Biochemist: An exposed β-sheet offers a binder small nonpolar patches among polar side chains and backbone groups, which give up water only at a cost. How does a 64-residue minibinder cover such a surface on the LPS assembly lipoprotein LptE from Azospirillum?

The target sequence is: MYGNLGANSIGTAELQQVEIGGIKDRYGQKLRNLLIDRFYADGRPAAPRYRLETVLTASEQKLSLQKDATATRAQLVVNAPYQLIDAATGAILFQANARSYISYNVLEQQYGALVTVENAYDRAILEISNEITTRVAAQLGRKL

The starting binder is: SMNKKDVFEFFYYSVRNNPHQLERIFKFMLEFLGDNEKVAAELLDLMMAGDEEAAYKIFKKYFQ

Backbone model:
Amino acid sequence: MYGNLGANSIGTAELQQVEIGGIKDRYGQKLRNLLIDRFYADGRPAAPRYRLETVLTASEQKLSLQKDATATRAQLVVNAPYQLIDAATGAILFQANARSYISYNVLEQQYGALVTVENAYDRAILEISNEITTRVAAQLGRKL
Amino acid sequence: SMNKKDVFEFFYYSVRNNPHQLERIFKFMLEFLGDNEKVAAELLDLMMAGDEEAAYKIFKKYFQ
């Protein structure tokens, strides 16, 4: 634990007032865990003032295909639309889309292709978690 | 693409839970419908009416 007495200076103390909604599937759970780690670095919420609802969607597109069995390139596009909601009223306070593009090599006999795409997802999820955390902290901090 | 049902439910319940901010939801949903305003407006009407089945049929056809 590095966040002893006030060591975590990331934006606004109001991040711990945000209840992180569930996000479906395995990569959604990974995203949610990263968000929880960032939002609750200084403690857990007792009575959240806000709710963060996020949905994760992704598509994979091949960028090139060679005729031999050599690797092709592909692109992973991950989108995570989210809404920051007033917990008492249900009003949408802020909404945006977090997005990440990751290019990677795909092998045609594909023994390593699954691991490569999993790494691409992990990188995308990390980028998205940082984008959401930064943007929500900025939105909540502007009330100062 | 993957998880289009989850994205649909995100917007559907946003509309159902927040009927006084429909313009904001409309503009956001457009980003996932190729900026097709006619489709987004039809979807919004069906979601407001609670016709989830009809709304999803249209959503999955135009989701990008």

Structural biologist: It sets two helices and their connecting loop against the target's strands and nearby loops. All structures and binding outcomes here are computed predictions, not experimental measurements. Each mutant is compared with the reference, meaning the best design so far.

Biochemist: What affinity change is expected for N18H, in the binder's connecting loop?

Structural biologist: A large predicted decrease. Like asparagine, histidine hydrogen-bonds to the backbone of target G90 and rests against I92. Elsewhere, binder F28 gains contact with target N97, while binder F10 loses target E53. These small shifts don't readily explain the loss.

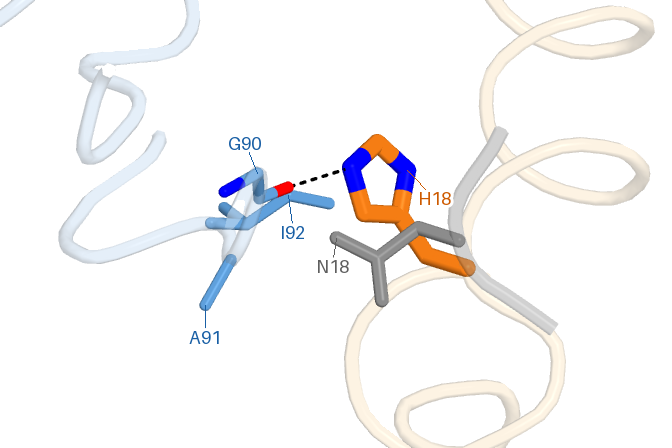
Binder N18H is shown with the old side chain gray, the new one orange, and target G90, A91 and I92 blue. Throughout, dashed lines are the polar contacts of just the one model drawn; only those that persist from model to model count as bonds in the text.

Biochemist: How should F10D, in the first helix, compare with the reference?

Structural biologist: Binding is likely much impaired. The phenylalanine lies across target E53, V55, P81, Y82 and Q83, whereas the aspartate mutant cannot be placed reliably. Presumably a small, charged group is a poor substitute for a broad nonpolar ring.

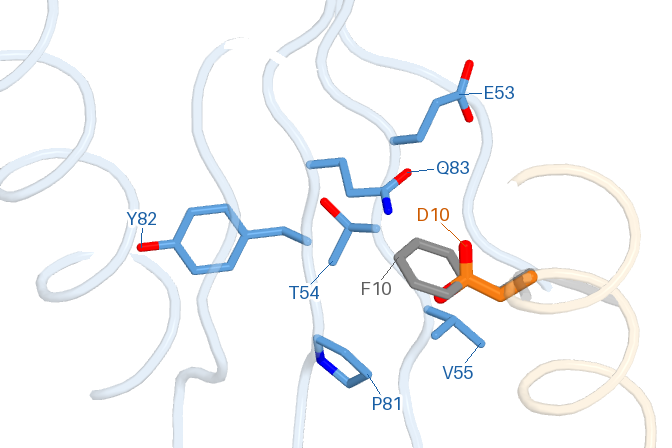
F10D is overlaid on the reference pose, near target V55, P81, Y82 and Q83.

Biochemist: How does the mutant with F28M, in the second helix, bind?

Structural biologist: Far more weakly, by prediction. The ring covers target P81, Q95 and A96, and with methionine no dependable binding arrangement emerges. That suggests hydrophobicity alone is insufficient here.

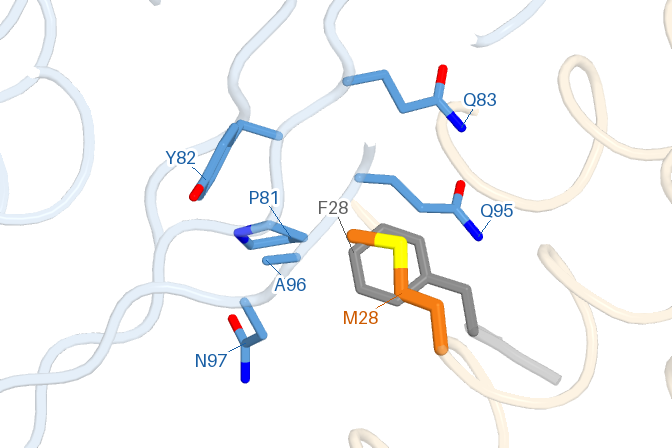
F28M is shown beside target P81, Q95 and A96.

Biochemist: Back in the loop, what is expected of N18S?

Structural biologist: A decrease in computed affinity. Serine preserves both the hydrogen bond to the target's G90 backbone and the contact with I92, so the contacts leave this decline unexplained.

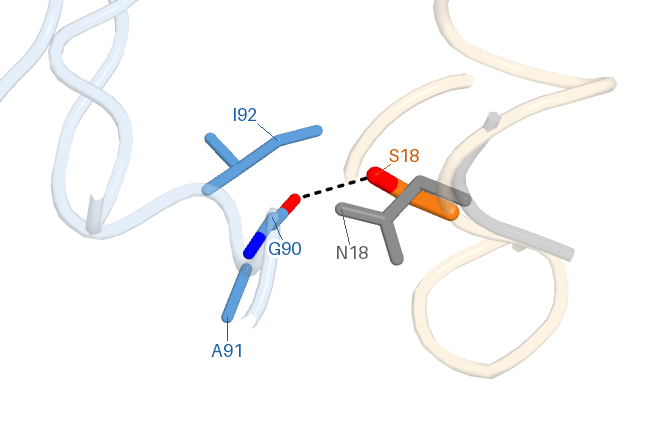
N18S appears with target G90, A91 and I92.

Biochemist: What is the outlook for N18K?

Structural biologist: Binding is likely much impaired. Lysine still lies against target I92 but loses the G90 hydrogen bond, while binder F28 picks up target N97. The missing bond may contribute, although histidine keeps it and also fares badly.

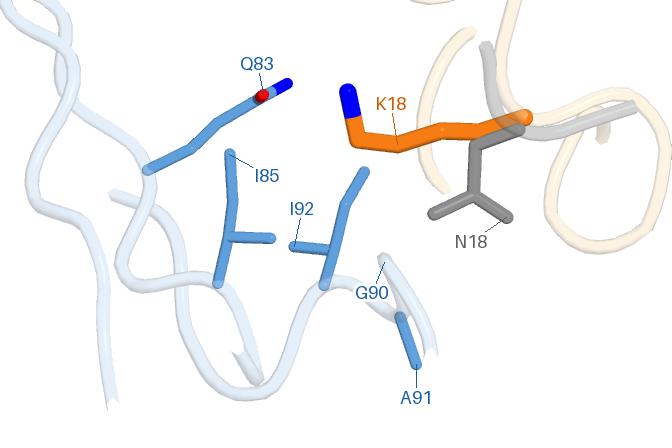
N18K is drawn among target Q83, I85, G90 and I92.

Biochemist: How does F28Y bind compared with the reference?

Structural biologist: It is predicted to bind far more weakly. Tyrosine adds only a hydroxyl, yet the fit over target P81, Q95 and A96 gives way to an uncertain placement. The site may lack room or a partner for that polar group.

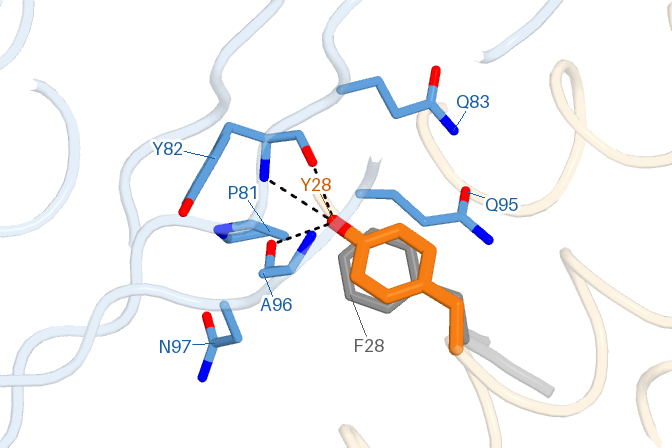
F28Y appears with target P81, Q95, A96 and N97.

Biochemist: What should F10E do to affinity?

Structural biologist: Lower it sharply, in the prediction. Glutamate reaches farther than aspartate, but it too yields no trustworthy complex. Burying a carboxylate where the ring meets target V55 and P81, near acidic E53, is probably costly.

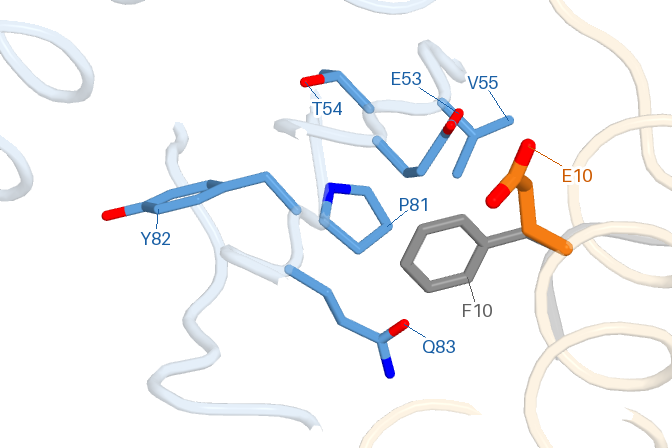
F10E is superimposed on the reference pose beside target E53, V55 and P81.

Biochemist: And how does F10I fare?

Structural biologist: Its binding is likely far poorer. Isoleucine is nonpolar, but the binder no longer has a well-defined seat on the patch around target V55 and P81. A shorter, branched side chain may be unable to match the ring's coverage.

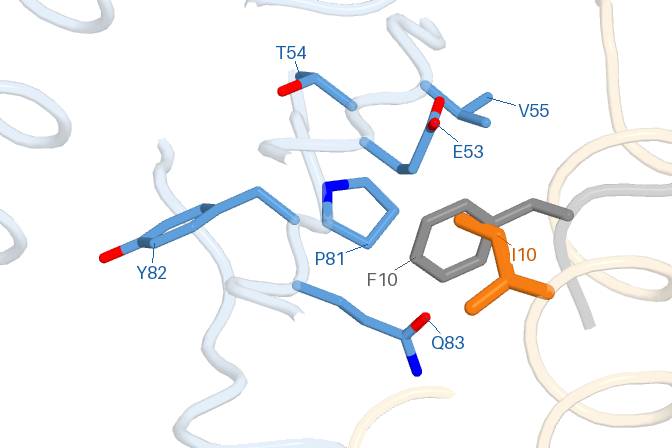
F10I is shown with target V55, P81, Y82 and Q83.

Biochemist: How does F10H bind?

Structural biologist: Far more weakly than the reference, as modelled. Histidine supplies a smaller, more polar ring, and the mutant's position on the target is unresolved. Together, these replacements suggest that the patch favors phenylalanine's combination of size, flatness and hydrophobicity.

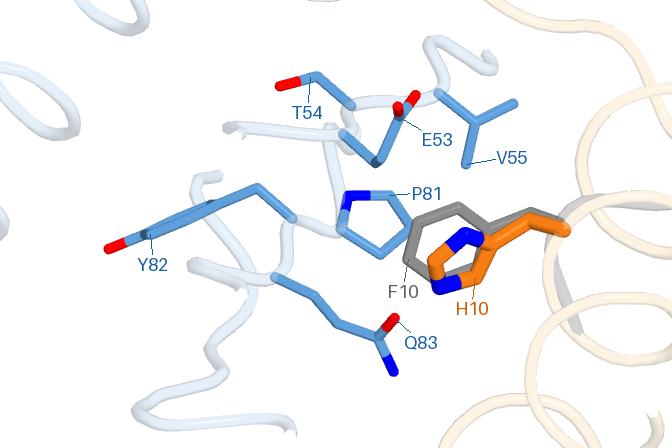
F10H is laid onto the reference pose near target V55, P81 and Q83.

Biochemist: What affinity change is expected from N18E?

Structural biologist: A large predicted decrease. Asparagine's contacts with target G90 and I92 have no reliable counterpart, because the whole placement becomes uncertain. All three larger replacements fare worse than serine, so space beside this target loop may be limited.

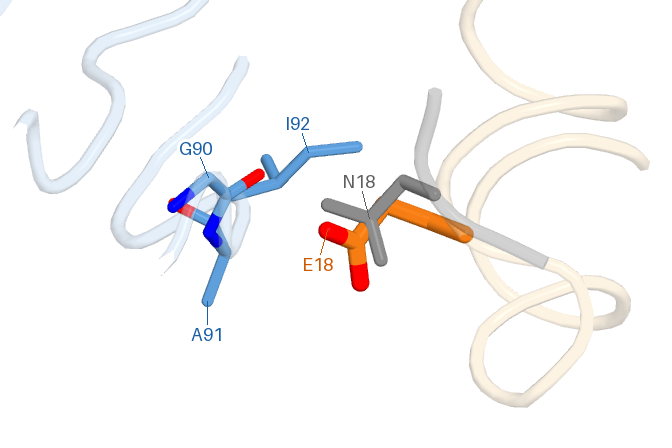
N18E is drawn beside target G90, A91 and I92.

Biochemist: How should D6E, in the first helix, compare?

Structural biologist: Binding is likely improved, and this mutant becomes the reference. Glutamate keeps aspartate's contact and salt bridge with target K24, while binder E9 loses its own bridge to that lysine. Binder M2, F28 and F63 gain contacts with target L56, N97 and T57, respectively. The extra methylene may let the binder settle against the sheet while keeping the charges paired.

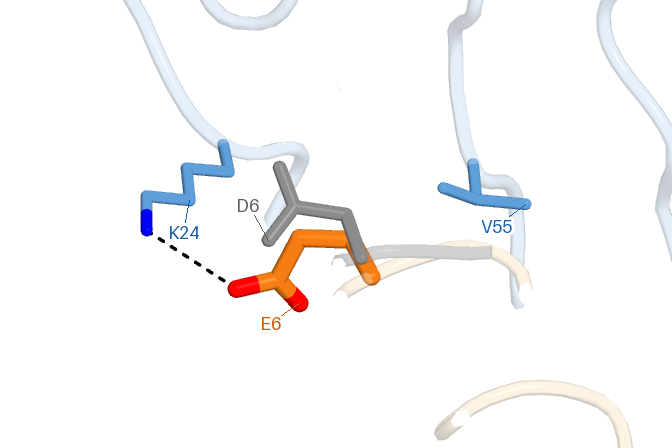
D6E is shown with target K24 and V55.

Biochemist: With D6E carried forward, how does V7T bind?

Structural biologist: More weakly, by prediction. This first-helix valine nestles against target V55 and T57, which threonine only grazes. Their shapes are similar, so exchanging a methyl for a water-loving hydroxyl probably loosens the packing.

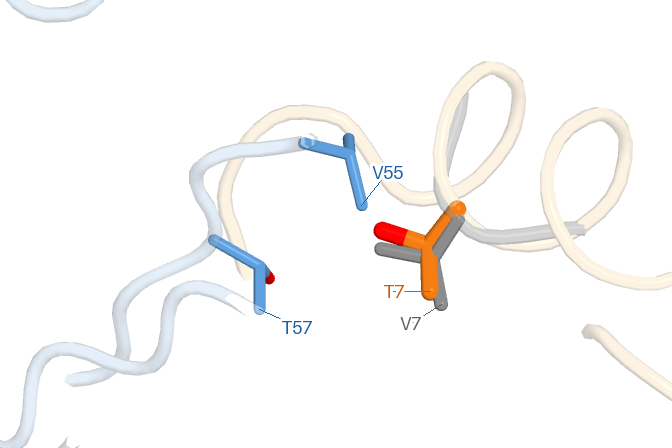
V7T appears beside target V55 and T57.

Biochemist: What is the expected effect of F28Q?

Structural biologist: A large drop in computed affinity. The reference ring spans target P81, Q95, A96 and N97, while glutamine gives no convincing docked arrangement. As with methionine and tyrosine, the result points toward a need for a flat, wholly nonpolar side chain.

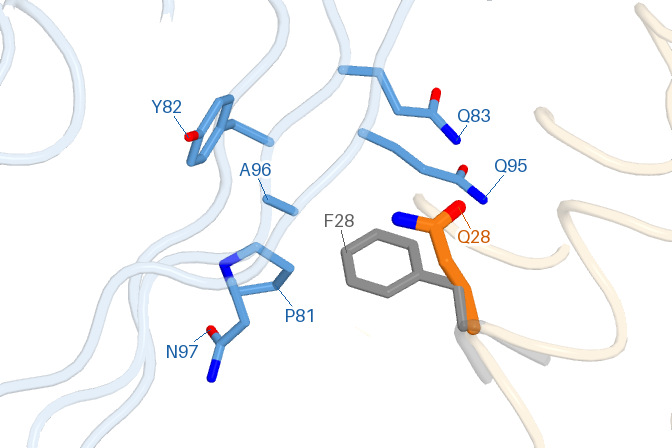
F28Q is overlaid on the reference pose with target P81, Q95, A96 and N97.

Biochemist: How does S1Y, at the binder's N-terminus, compare?

Structural biologist: Binding is likely impaired. Serine only skims target T57, A58 and S59, and tyrosine makes firmer contact with S59. However, binder N18 loses its hydrogen bond to target G90, and binder F63 loses target T57. The bulky ring may gain its contact by shifting the rest of the binder.

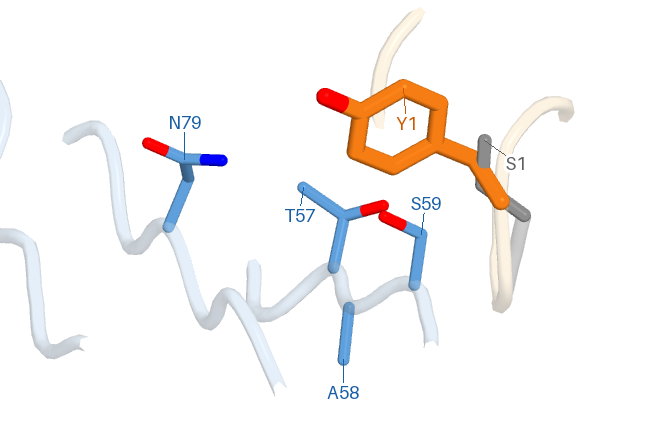
S1Y is drawn with target T57, A58, S59 and N79.

Biochemist: Near the other terminus, how does F63Y affect binding?

Structural biologist: The mutant is predicted to bind more weakly. Phenylalanine leans on target T57, whereas tyrosine hardly meets it. Perhaps the added hydroxyl favors a position farther out in water.

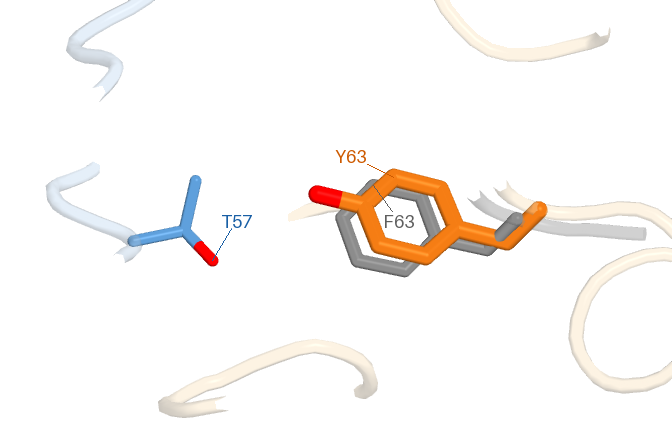
F63Y is shown beside target T57.

Biochemist: What affinity change should I25M bring, in the second helix?

Structural biologist: A large computed decrease. Isoleucine sits against target I92, but methionine merely brushes Q83, I92 and Q95. The bond from binder N18 to target G90 also disappears, as does binder F63's contact with target T57. The stiffer, branched isoleucine may help hold the wider interface in register.

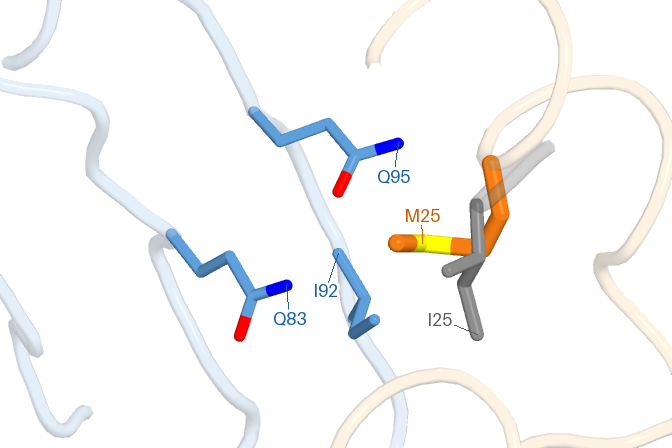
I25M appears among target Q83, I92 and Q95.

Biochemist: What is the outlook for R24S, in the same helix?

Structural biologist: Binding is likely improved, making D6E/R24S the reference. Arginine hydrogen-bonds to the backbone of target I92 and L93. Serine gives up those bonds but keeps the one from its own backbone to target Q95. The contacts alone don't explain the gain, though immobilizing and partly dehydrating arginine may cost more than its bonds repay.

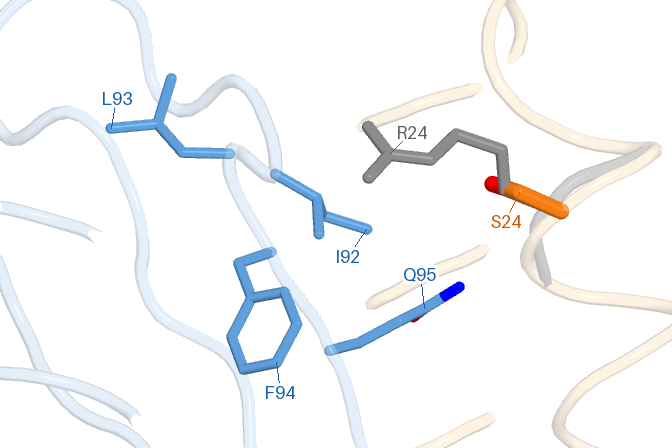
R24S is drawn with target I92, L93, F94 and Q95.

Biochemist: How does E31R, farther along that helix, bind?

Structural biologist: Far more weakly than the reference, as modelled. Glutamate lies just within reach of target N97 and R99, while arginine makes no persistent target contact. Reversing the charge near R99 plausibly turns attraction into repulsion, which can matter even without close packing.

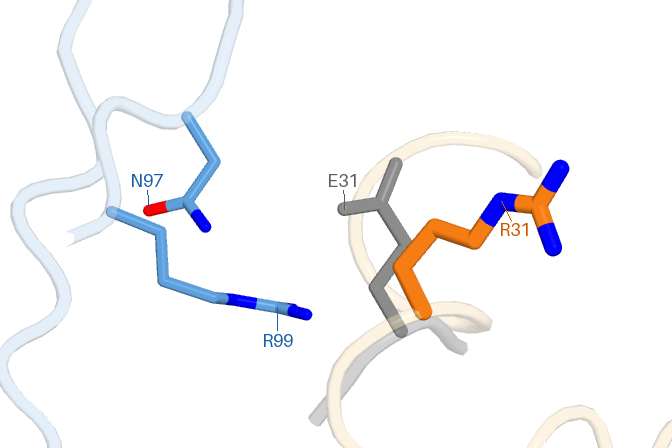
E31R is shown near target N97 and R99.

Biochemist: Which design comes out best overall?

Structural biologist: D6E/R24S, which is predicted to bind far better than the starting design and has a confidently modelled interface.

Its sequence is: SMNKKEVFEFFYYSVRNNPHQLESIFKFMLEFLGDNEKVAAELLDLMMAGDEEAAYKIFKKYFQ

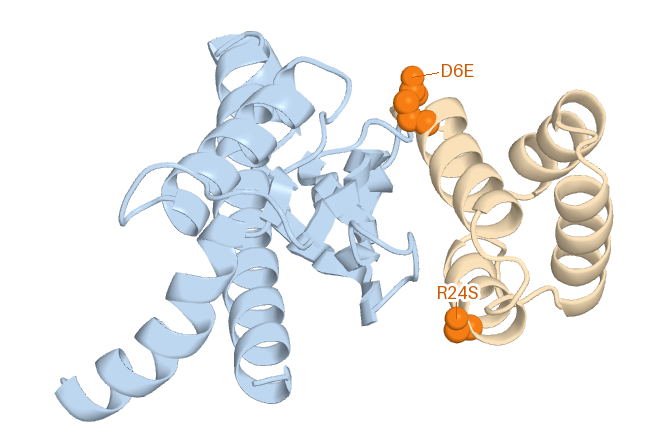
The whole final complex shows the target in pale blue and the binder in pale orange, with the D6E and R24S side chains as orange spheres.

Biochemist: So what does this target want from a binder?

Structural biologist: The predictions favor phenylalanine at binder positions 10 and 28, covering the sheet around target P81. Branched nonpolar side chains support them, with binder V7 against target V55 and T57, and binder I25 against target I92. Asparagine is preferred at position 18, beside the target's G90 backbone. Binder M2, N3, S14, Q21 and F32 also make contacts, but their preferences are untested.

Around that core, the predictions favor glutamate at 6 near target K24, although its salt bridge is not evident in the final complex, and glutamate at 31 near target R99. They prefer serine to arginine at 24 and to tyrosine at 1. They argue against charge or a different shape at 10, flexible chains at 25 or 28, larger residues at 18, positive charge at 31, and hydroxyls at 7, 28 or 63.